# Reshaping a minibinder against a molybdate transport regulator

The most distinctive residue of this site was an isoleucine, a branched, oily side chain in a loop otherwise rich in glycine. It belonged to our target, a bacterial molybdate transport system regulatory protein.

This was the target sequence: MARRAAPKEGGNSVGLDKKLIVHCKVWVEDDTGALVFGAGRLRILEAVERAGSIIGAAKELGMSYSAVWGKIRATEERLGCPVLNKKIGGIKGGGSALTPFAKDLLERFRTLEERTQEAAERIFEDIFGKSSLPGSP

And this was the starting minibinder, 88 residues long: DDEEEVKEYLINLLEKHDIFNFDYDDDDDDDWDDEDDENNENYKKFDKILQFLKKELRKYFDEADDKEMDAFFDDVFEAFFKQKKELQ

A model of the two together, with the target as the first chain:
């Protein structure tokens, strides 16, 4: 969307010159207000799934081990169940993987994020498009 | 068995050097993308510790690949961090 539909810049009543994009954040709290899960925890669990370890996830995300570990532990505590399983195998075969519960949680949260963003886009267009774009009925 | 002795040795190195506070508590929210400078410094400290431990591990084990070493160090850091949390 380009600027300029009228000669006056500060008094342009013709419409927006720029494309505007709404964004929203979604997170889940328990009934005490504690953060249970959100986009950041999702990014962490996805990184662990890709890397096979908390250290690998920390390296990928540019975070310290304790930061990643602490967020995972808090998530497990607040959910009341594990999100990681440790693979038995010593130095040659160990590692971390997501539990089936965690995989299901990730899929559900991705769906929640996607549908919420789509709804936000529709609501944004309804509210701002009619009053922000000349020519709308 | 030998891996457990090496793990205990590495945990003792972490305690002896007192390199790092590993006890981060994050209860406020899920948005840390805007904390670049402090996160970068904490990561640099972590990476230094990790490289030191990798050097020590090579004295006891031959060529493990990076993923294998990362998985082993998950065990080391988890054991160390749980001990620190329980003592607090």
């Amino acid at each position: 969307m380009a600027r300029r539909a009228a000669p006056k810049e500060g008094g342009n009543s013709v419409g927006l010159d720029k494309k505007l994009i709404v964004h929203c954040k979604v997170w889940v709290e328990d009934d005490t207000g504690a953060l249970v899960f959100g986009a950041g925890r999702l990014r962490i669990l996805e990184a662990v799934e890709r890397a096979g370890s908390i250290i690998g996830a920390a390296k990928e995300l540019g975070m310290s081990y304790s930061a990643v570990w602490g967020k995972i532990r808090a998530t497990e505590e607040r959910l009341g169940c594990p999100v990681l399983n440790k693979k038995i195998g010593g130095i040659k075969g160990g590692g971390s993987a997501l539990t089936p519960f965690a995989k299901d949680l990730l899929e559900r949260f991705r769906t929640l994020e996607e549908r919420t963003q789509e709804a936000a886009e529709r609501i944004f267009e309804d509210i701002f498009g009619k009053s922000s774009l000349p020519g709308s009925p | 068995d030998d891996e457990e002795e090496v793990k205990e040795y590495l945990i003792n190195l972490l305690e002896k050097h007192d390199i790092f506070n590993f006890d981060y508590d994050d209860d406020d929210d899920d948005d840390w993308d805007d904390e670049d400078d402090e996160n970068n410094e904490n990561y640099k400290k972590f990476d230094k510790i990790l490289q030191f431990l990798k050097k020590e591990l090579r004295k006891y084990f031959d060529e493990a690949d990076d993923k294998e070493m990362d998985a082993f160090f998950d065990d080391v850091f988890e054991a160390f961090f749980k001990q620190k949390k329980e003592l607090q």

Every structure and every change in binding came from a prediction model and its scoring of the interface, with nothing measured at the bench.

At the outset, the binder's second and third helices lay against target Ile55 and Tyr65, several of its side chains surrounded that loop isoleucine, Ile91, and its long acidic loop reached toward target Arg43. Each design mutated the binder and was compared with the template, meaning the best design up to that point.

## Helix 3 and the acidic loop

The first design changed Tyr24 to Met and Phe77 to Ala, and it was inferior by the score. Tyr24 had rested against target Ser66 and Ala67, whereas methionine found no lasting partner. In helix 3, Phe77 had spanned target Ile55 and Tyr65, but alanine reached only Tyr65. Removing the ring plausibly left a hydrophobic gap, though either mutation could have been responsible.

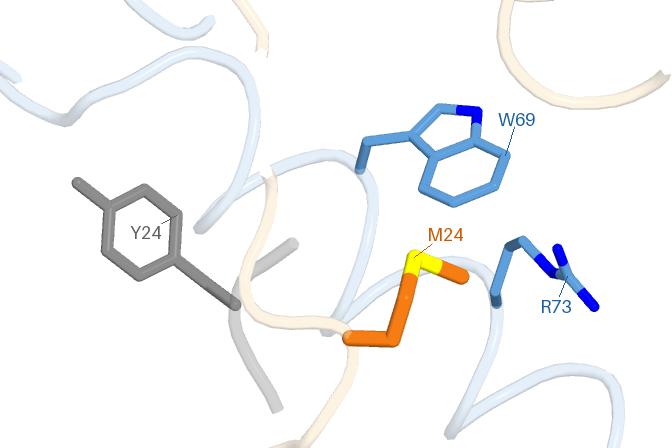
Tyr24 to Met is shown with the old binder overlaid on the new pose, the old side chain in gray, the new in orange, and target Trp69 and Arg73 in blue. Each close-up shows one of several predicted models, with close polar atoms joined by dashes; some don't hold up in repeat predictions, and the text doesn't count them.

Changing Asn21 to Ile and Trp32 to Phe, both in the long loop, gave a better predicted binder, which became the template. Position 21 lost a faint contact with target Ser66. Phenylalanine kept the tryptophan's contacts with target Gly40 and Arg43, but gave up Ile44, Met63 and Lys71. These losses did not explain the gain.

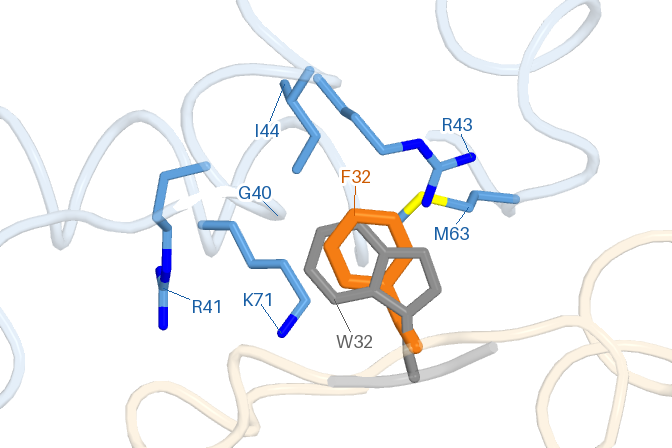
Trp32 to Phe appears among target Gly40, Arg43, Ile44, Met63 and Lys71.

## The faces of helices 2 and 3

Next came Tyr43 to Asp with Glu63 to Pro, a pair predicted to weaken binding greatly. In helix 2, Tyr43 had lain against target Gly62 and Met63. Aspartate instead hydrogen-bonded to target Ser64 and Ser66, the binder shifted, and its Phe46 lost target Ile55, Ala58 and Ser64. The loop proline dropped a marginal contact with target Lys92. New hydrogen bonds apparently could not make up for the lost packing.

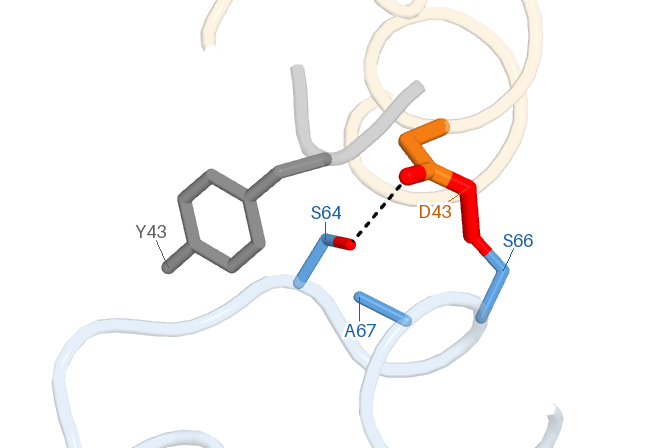
Tyr43 to Asp is drawn near target Ser64, Ser66 and Ala67, with the old binder overlaid on the new pose.

With Ala71 to Asn and Phe77 to Met, both in helix 3, the design was far less likely to bind, by the model. Alanine had simply touched target Gly94, while asparagine added a hydrogen bond to its backbone and reached Gly95. Methionine, however, kept target Tyr65 without Ile55, and binder Glu78 lost its bonds to target Tyr65 and Lys86. A flexible chain may have been a poor substitute for the broad ring.

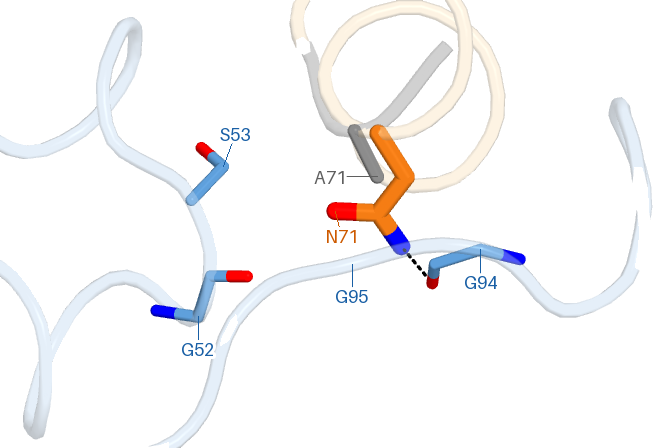
Ala71 to Asn sits beside target Gly52, Ser53, Gly94 and Gly95.

Tyr24 to Glu together with Tyr43 to Glu made a poorer predicted binder. Position 24 lost its light touch on target Ser66 and Ala67. Glu43 left target Gly62 and Met63 for a hydrogen bond to the Ser64 backbone, and binder Phe46 and Leu50 also lost contacts. This suggested that Tyr43 helped seat the rest of helix 2.

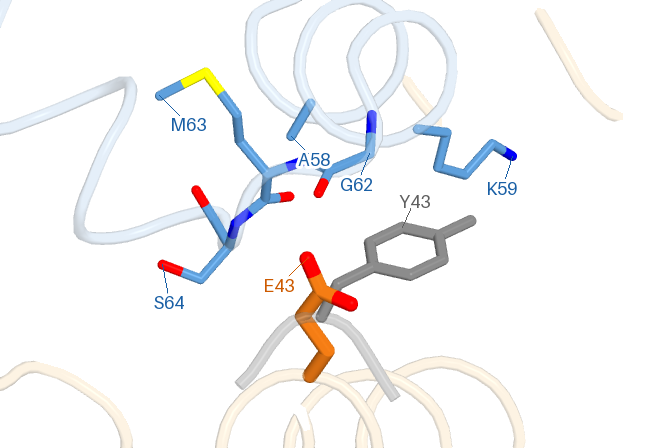
Tyr43 to Glu faces target Lys59, Gly62, Met63 and Ser64.

The design carrying Phe61 to Tyr and Phe81 to Leu was superior by the score, and both mutations were carried forward. In its loop, Tyr61 kept a ring against target Ile91. In helix 3, Leu81 retained target Tyr65 and Ser66 and added Trp69. Leucine perhaps fitted better between those aromatic residues, although its effect was not isolated.

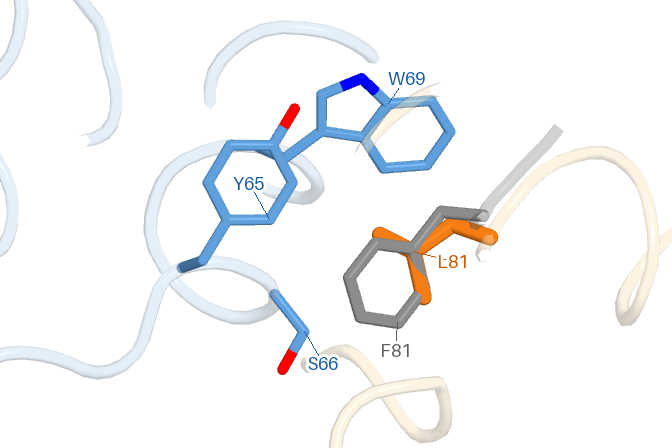
Phe81 to Leu is shown with target Tyr65, Ser66 and Trp69.

## The loops and charged contacts

Asp27 to Ser and Asp30 to Glu left predicted binding about the same, so the template stayed. Position 27 went from grazing target Arg41 to hydrogen-bonding it through the binder backbone. Position 30 traded a salt bridge with that arginine for hydrogen bonds to the backbone of target Gly40 and Arg41. The loop gained other polar contacts too, seemingly exchanging one arrangement for an equivalent one.

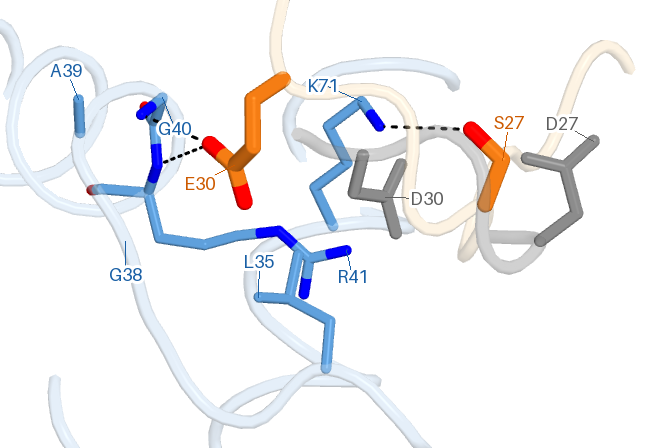
Asp30 to Glu and Asp27 to Ser appear near target Leu35, Gly38, Gly40 and Arg41, with the old binder overlaid on the new pose.

Tyr61 to Trp with Glu78 to Lys was predicted to weaken binding severely. The model could no longer place the binder reliably, so only the old contacts offered clues. Glu78, in helix 3, had formed a salt bridge with target Lys86 and a backbone hydrogen bond to target Tyr65. Lysine would have brought like charges together, while tryptophan might have crowded target Ile91, where Tyr61 had rested.

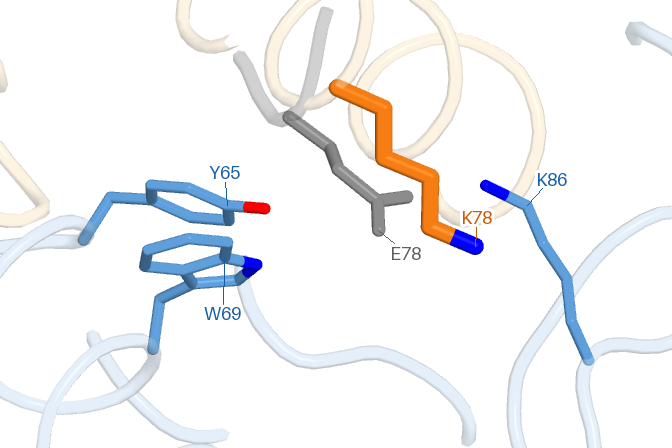
Glu78 to Lys is superimposed on the template's pose, beside target Tyr65, Trp69 and Lys86.

After Asp30 to Phe and Asp36 to Trp, the design was about as likely to bind as the template, by the model, and was not kept. Phe30 gave up target Leu35 and the salt bridge to Arg41. Position 36, previously unengaged, now met target Met63, and binder Asp34 paired with target Lys25. Gains and losses may have cancelled.

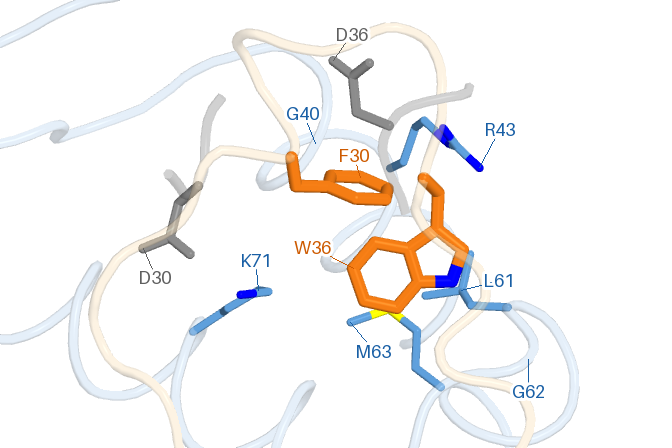
Asp30 to Phe and Asp36 to Trp are drawn with target Gly40, Arg43, Met63 and Lys71, the old binder overlaid on the new pose.

Glu3 to Ser and Asp31 to Glu scored level with the template, which remained in place. In helix 1, Glu3 had contacted target Gly90 and hydrogen-bonded to the Ile91 backbone, while serine only skimmed both. Glu31 brushed target Lys25, where aspartate had lacked a partner. The Glu3 hydrogen bond therefore looked dispensable.

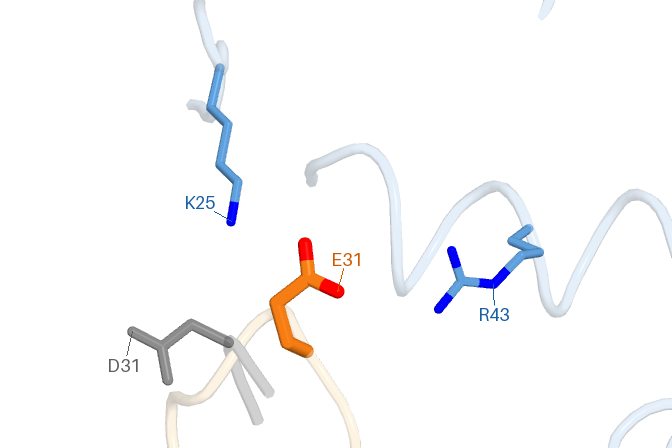
Asp31 to Glu appears with target Lys25 and Arg43, the old binder overlaid on the new pose.

## Around target Ile55

Phe46 to Leu and Phe77 to Val produced a much poorer predicted binder. From helix 2, Phe46 had covered target Ile55, Ala58, Ser64 and Tyr65, and Phe77 had joined it at Ile55 and Tyr65. Both replacements kept only Tyr65. Since both were still hydrophobic, this patch probably called for the reach and flat surface of a ring.

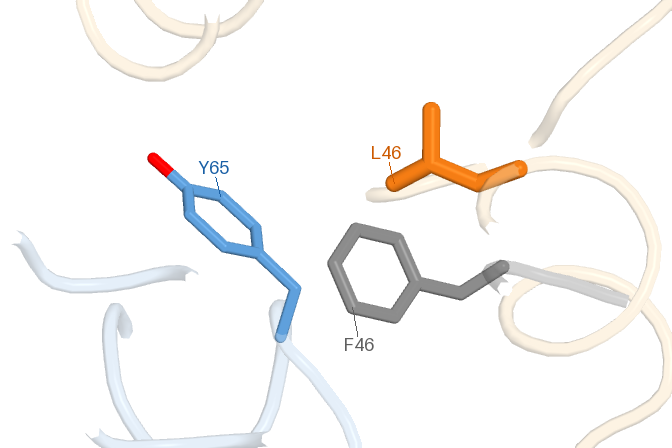
Phe46 to Leu is shown against target Tyr65, with the old binder overlaid on the new pose.

Ala71 to Gly and Phe73 to Leu, in helix 3, were predicted to strengthen binding, and this design became the template. Where alanine had touched target Gly94, glycine formed a hydrogen bond with target Gly95, main chain to main chain. Losing the methyl group may have allowed a closer approach. Leu73 made less contact with target Ile55 than phenylalanine had, and binder Phe46 lost that residue, but binder Lys82 gained target Trp69. Neither mutation could be credited alone.

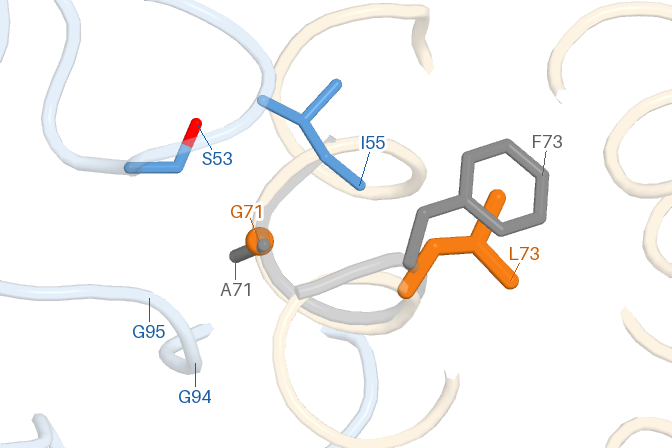
Ala71 to Gly and Phe73 to Leu lie near target Ser53, Ile55, Gly94 and Gly95.

## The rim and helix 2

Glu3 to Asp with Asp25 to Gly made no appreciable difference to the score, and neither was retained. The shorter Asp3 stayed against target Gly90 but lost the hydrogen bond to Ile91, again suggesting that this bond mattered little. Loop position 25 had no stable partner before or after.

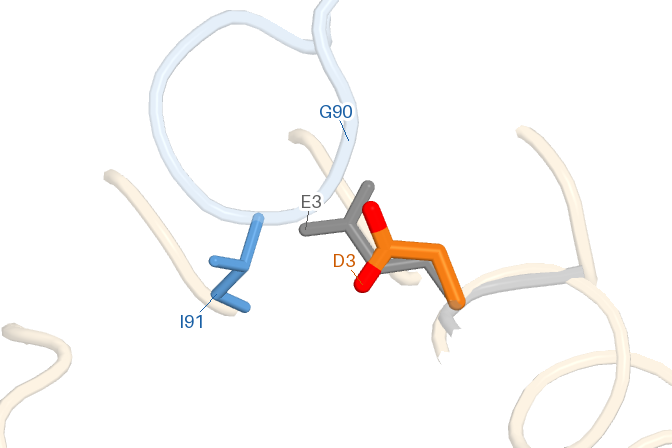
Glu3 to Asp is drawn beside target Gly90 and Ile91.

Pairing Asp25 to Gly with Tyr43 to Glu gave a design far inferior by the score. Gly25 came just within reach of target Gly70 and Lys71. Glu43 kept target Gly62 but lost the tyrosine's contacts with Lys59 and Met63. Because the glycine had been tolerated in the preceding design, losing the tyrosine was the likelier cause.

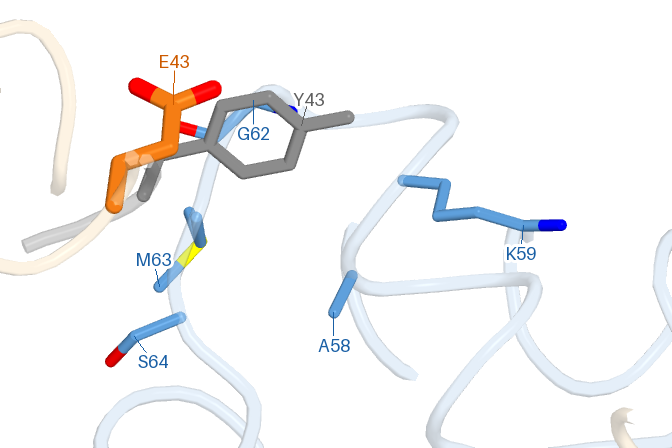
Tyr43 to Glu appears with target Ala58, Lys59, Gly62, Met63 and Ser64.

When Asp25 to Gly came with Lys84 to Leu, predicted binding was essentially unchanged, and the template stood. Neither the loop position nor position 84, late in helix 3, engaged the target in either form. A backbone hydrogen bond from binder Asp26 to target Arg78 disappeared at no evident cost.

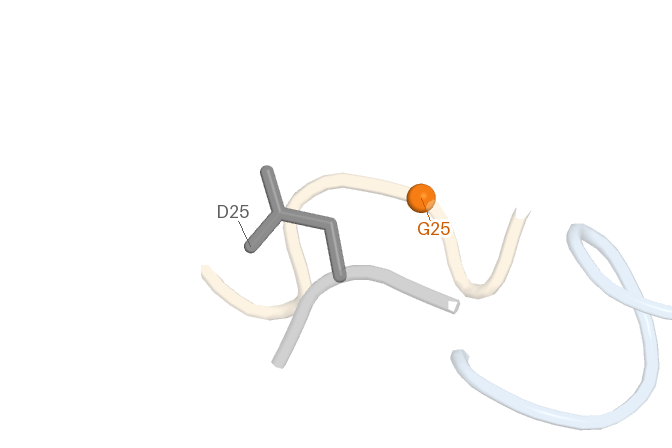
Asp25 to Gly is shown with no target residue near enough to draw.

Tyr43 to Gln and Asp70 to Leu made binding much less likely, by the model, which settled on no trustworthy arrangement of the complex. In the template, Tyr43 had lain along target Lys59, Gly62 and Met63, while Asp70, in helix 3, had touched target Ile55 and formed a salt bridge with Lys59. Removing both partners of that lysine may have undermined this side of the interface.

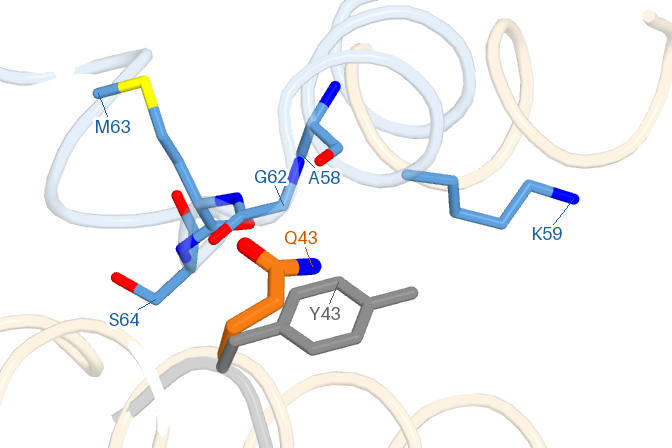
Tyr43 to Gln is superimposed on the template's pose, near target Lys59, Gly62 and Met63.

## Beside the target's glycine-rich loop

Ala64 to Tyr with Leu73 to Ala yielded a far poorer predicted binder. In its loop, Tyr64 kept alanine's contact with target Ile91 and added Lys92, and Ala73 sat against target Ile55, which leucine had only grazed. Yet binder Gly71 and Asp74 lost their hydrogen bonds to target Gly95 and Ser96, respectively. Added bulk at one position, or lost bulk at the other, may have moved helix 3 relative to the target loop.

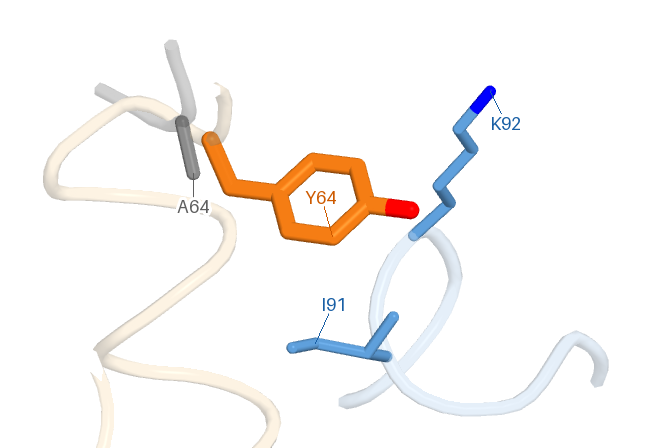
Ala64 to Tyr is drawn next to target Ile91 and Lys92.

## The whole interface

The best design overall carried Asn21 to Ile, Trp32 to Phe, Phe61 to Tyr, Ala71 to Gly, Phe73 to Leu and Phe81 to Leu. It was far superior to the start by the score, and its interface was predicted with confidence.

This was its sequence: DDEEEVKEYLINLLEKHDIFIFDYDDDDDDDFDDEDDENNENYKKFDKILQFLKKELRKYYDEADDKEMDGFLDDVFEAFLKQKKELQ

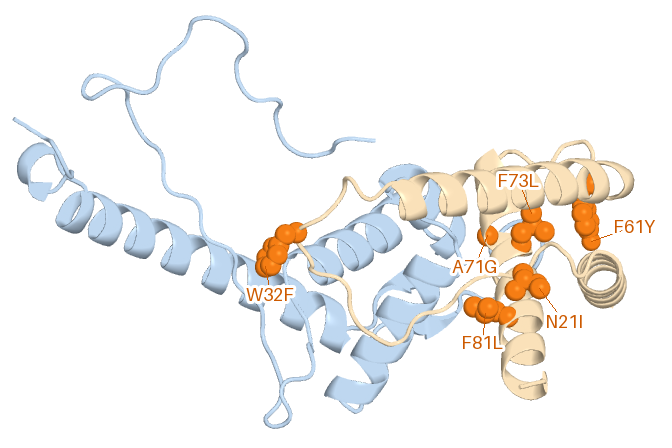
The whole complex shows the target in pale blue, the binder in pale orange, and side chains that differ from the start as orange spheres.

So what did this target want from a binder? Mutations came in pairs, so the answer at any one position remained an inference. The predictions favored aromatic rings at binder Tyr43, Phe46 and Phe77, covering the target surface from Ile55 to Tyr65. They favored keeping the acids Asp70 and Glu78 opposite target Lys59 and Lys86. Binder Asp74, hydrogen-bonded to the backbone of target Ile54 and Ile55, also looked central but was never varied.

Around that core, the predictions favored glycine at binder position 71 beside the glycine-rich loop, leucine at 73 and 81, and tyrosine at 61 with a small alanine at 64 against target Ile91. Binder Glu3 and much of the acidic loop tolerated change, and extra polar contacts there brought no clear benefit. What the predictions argued against was putting an acid or amide at 43, reversing the charge at 78, combining bulk at 64 with a trimmed 73, and trading the core rings for smaller or more flexible side chains, even hydrophobic ones.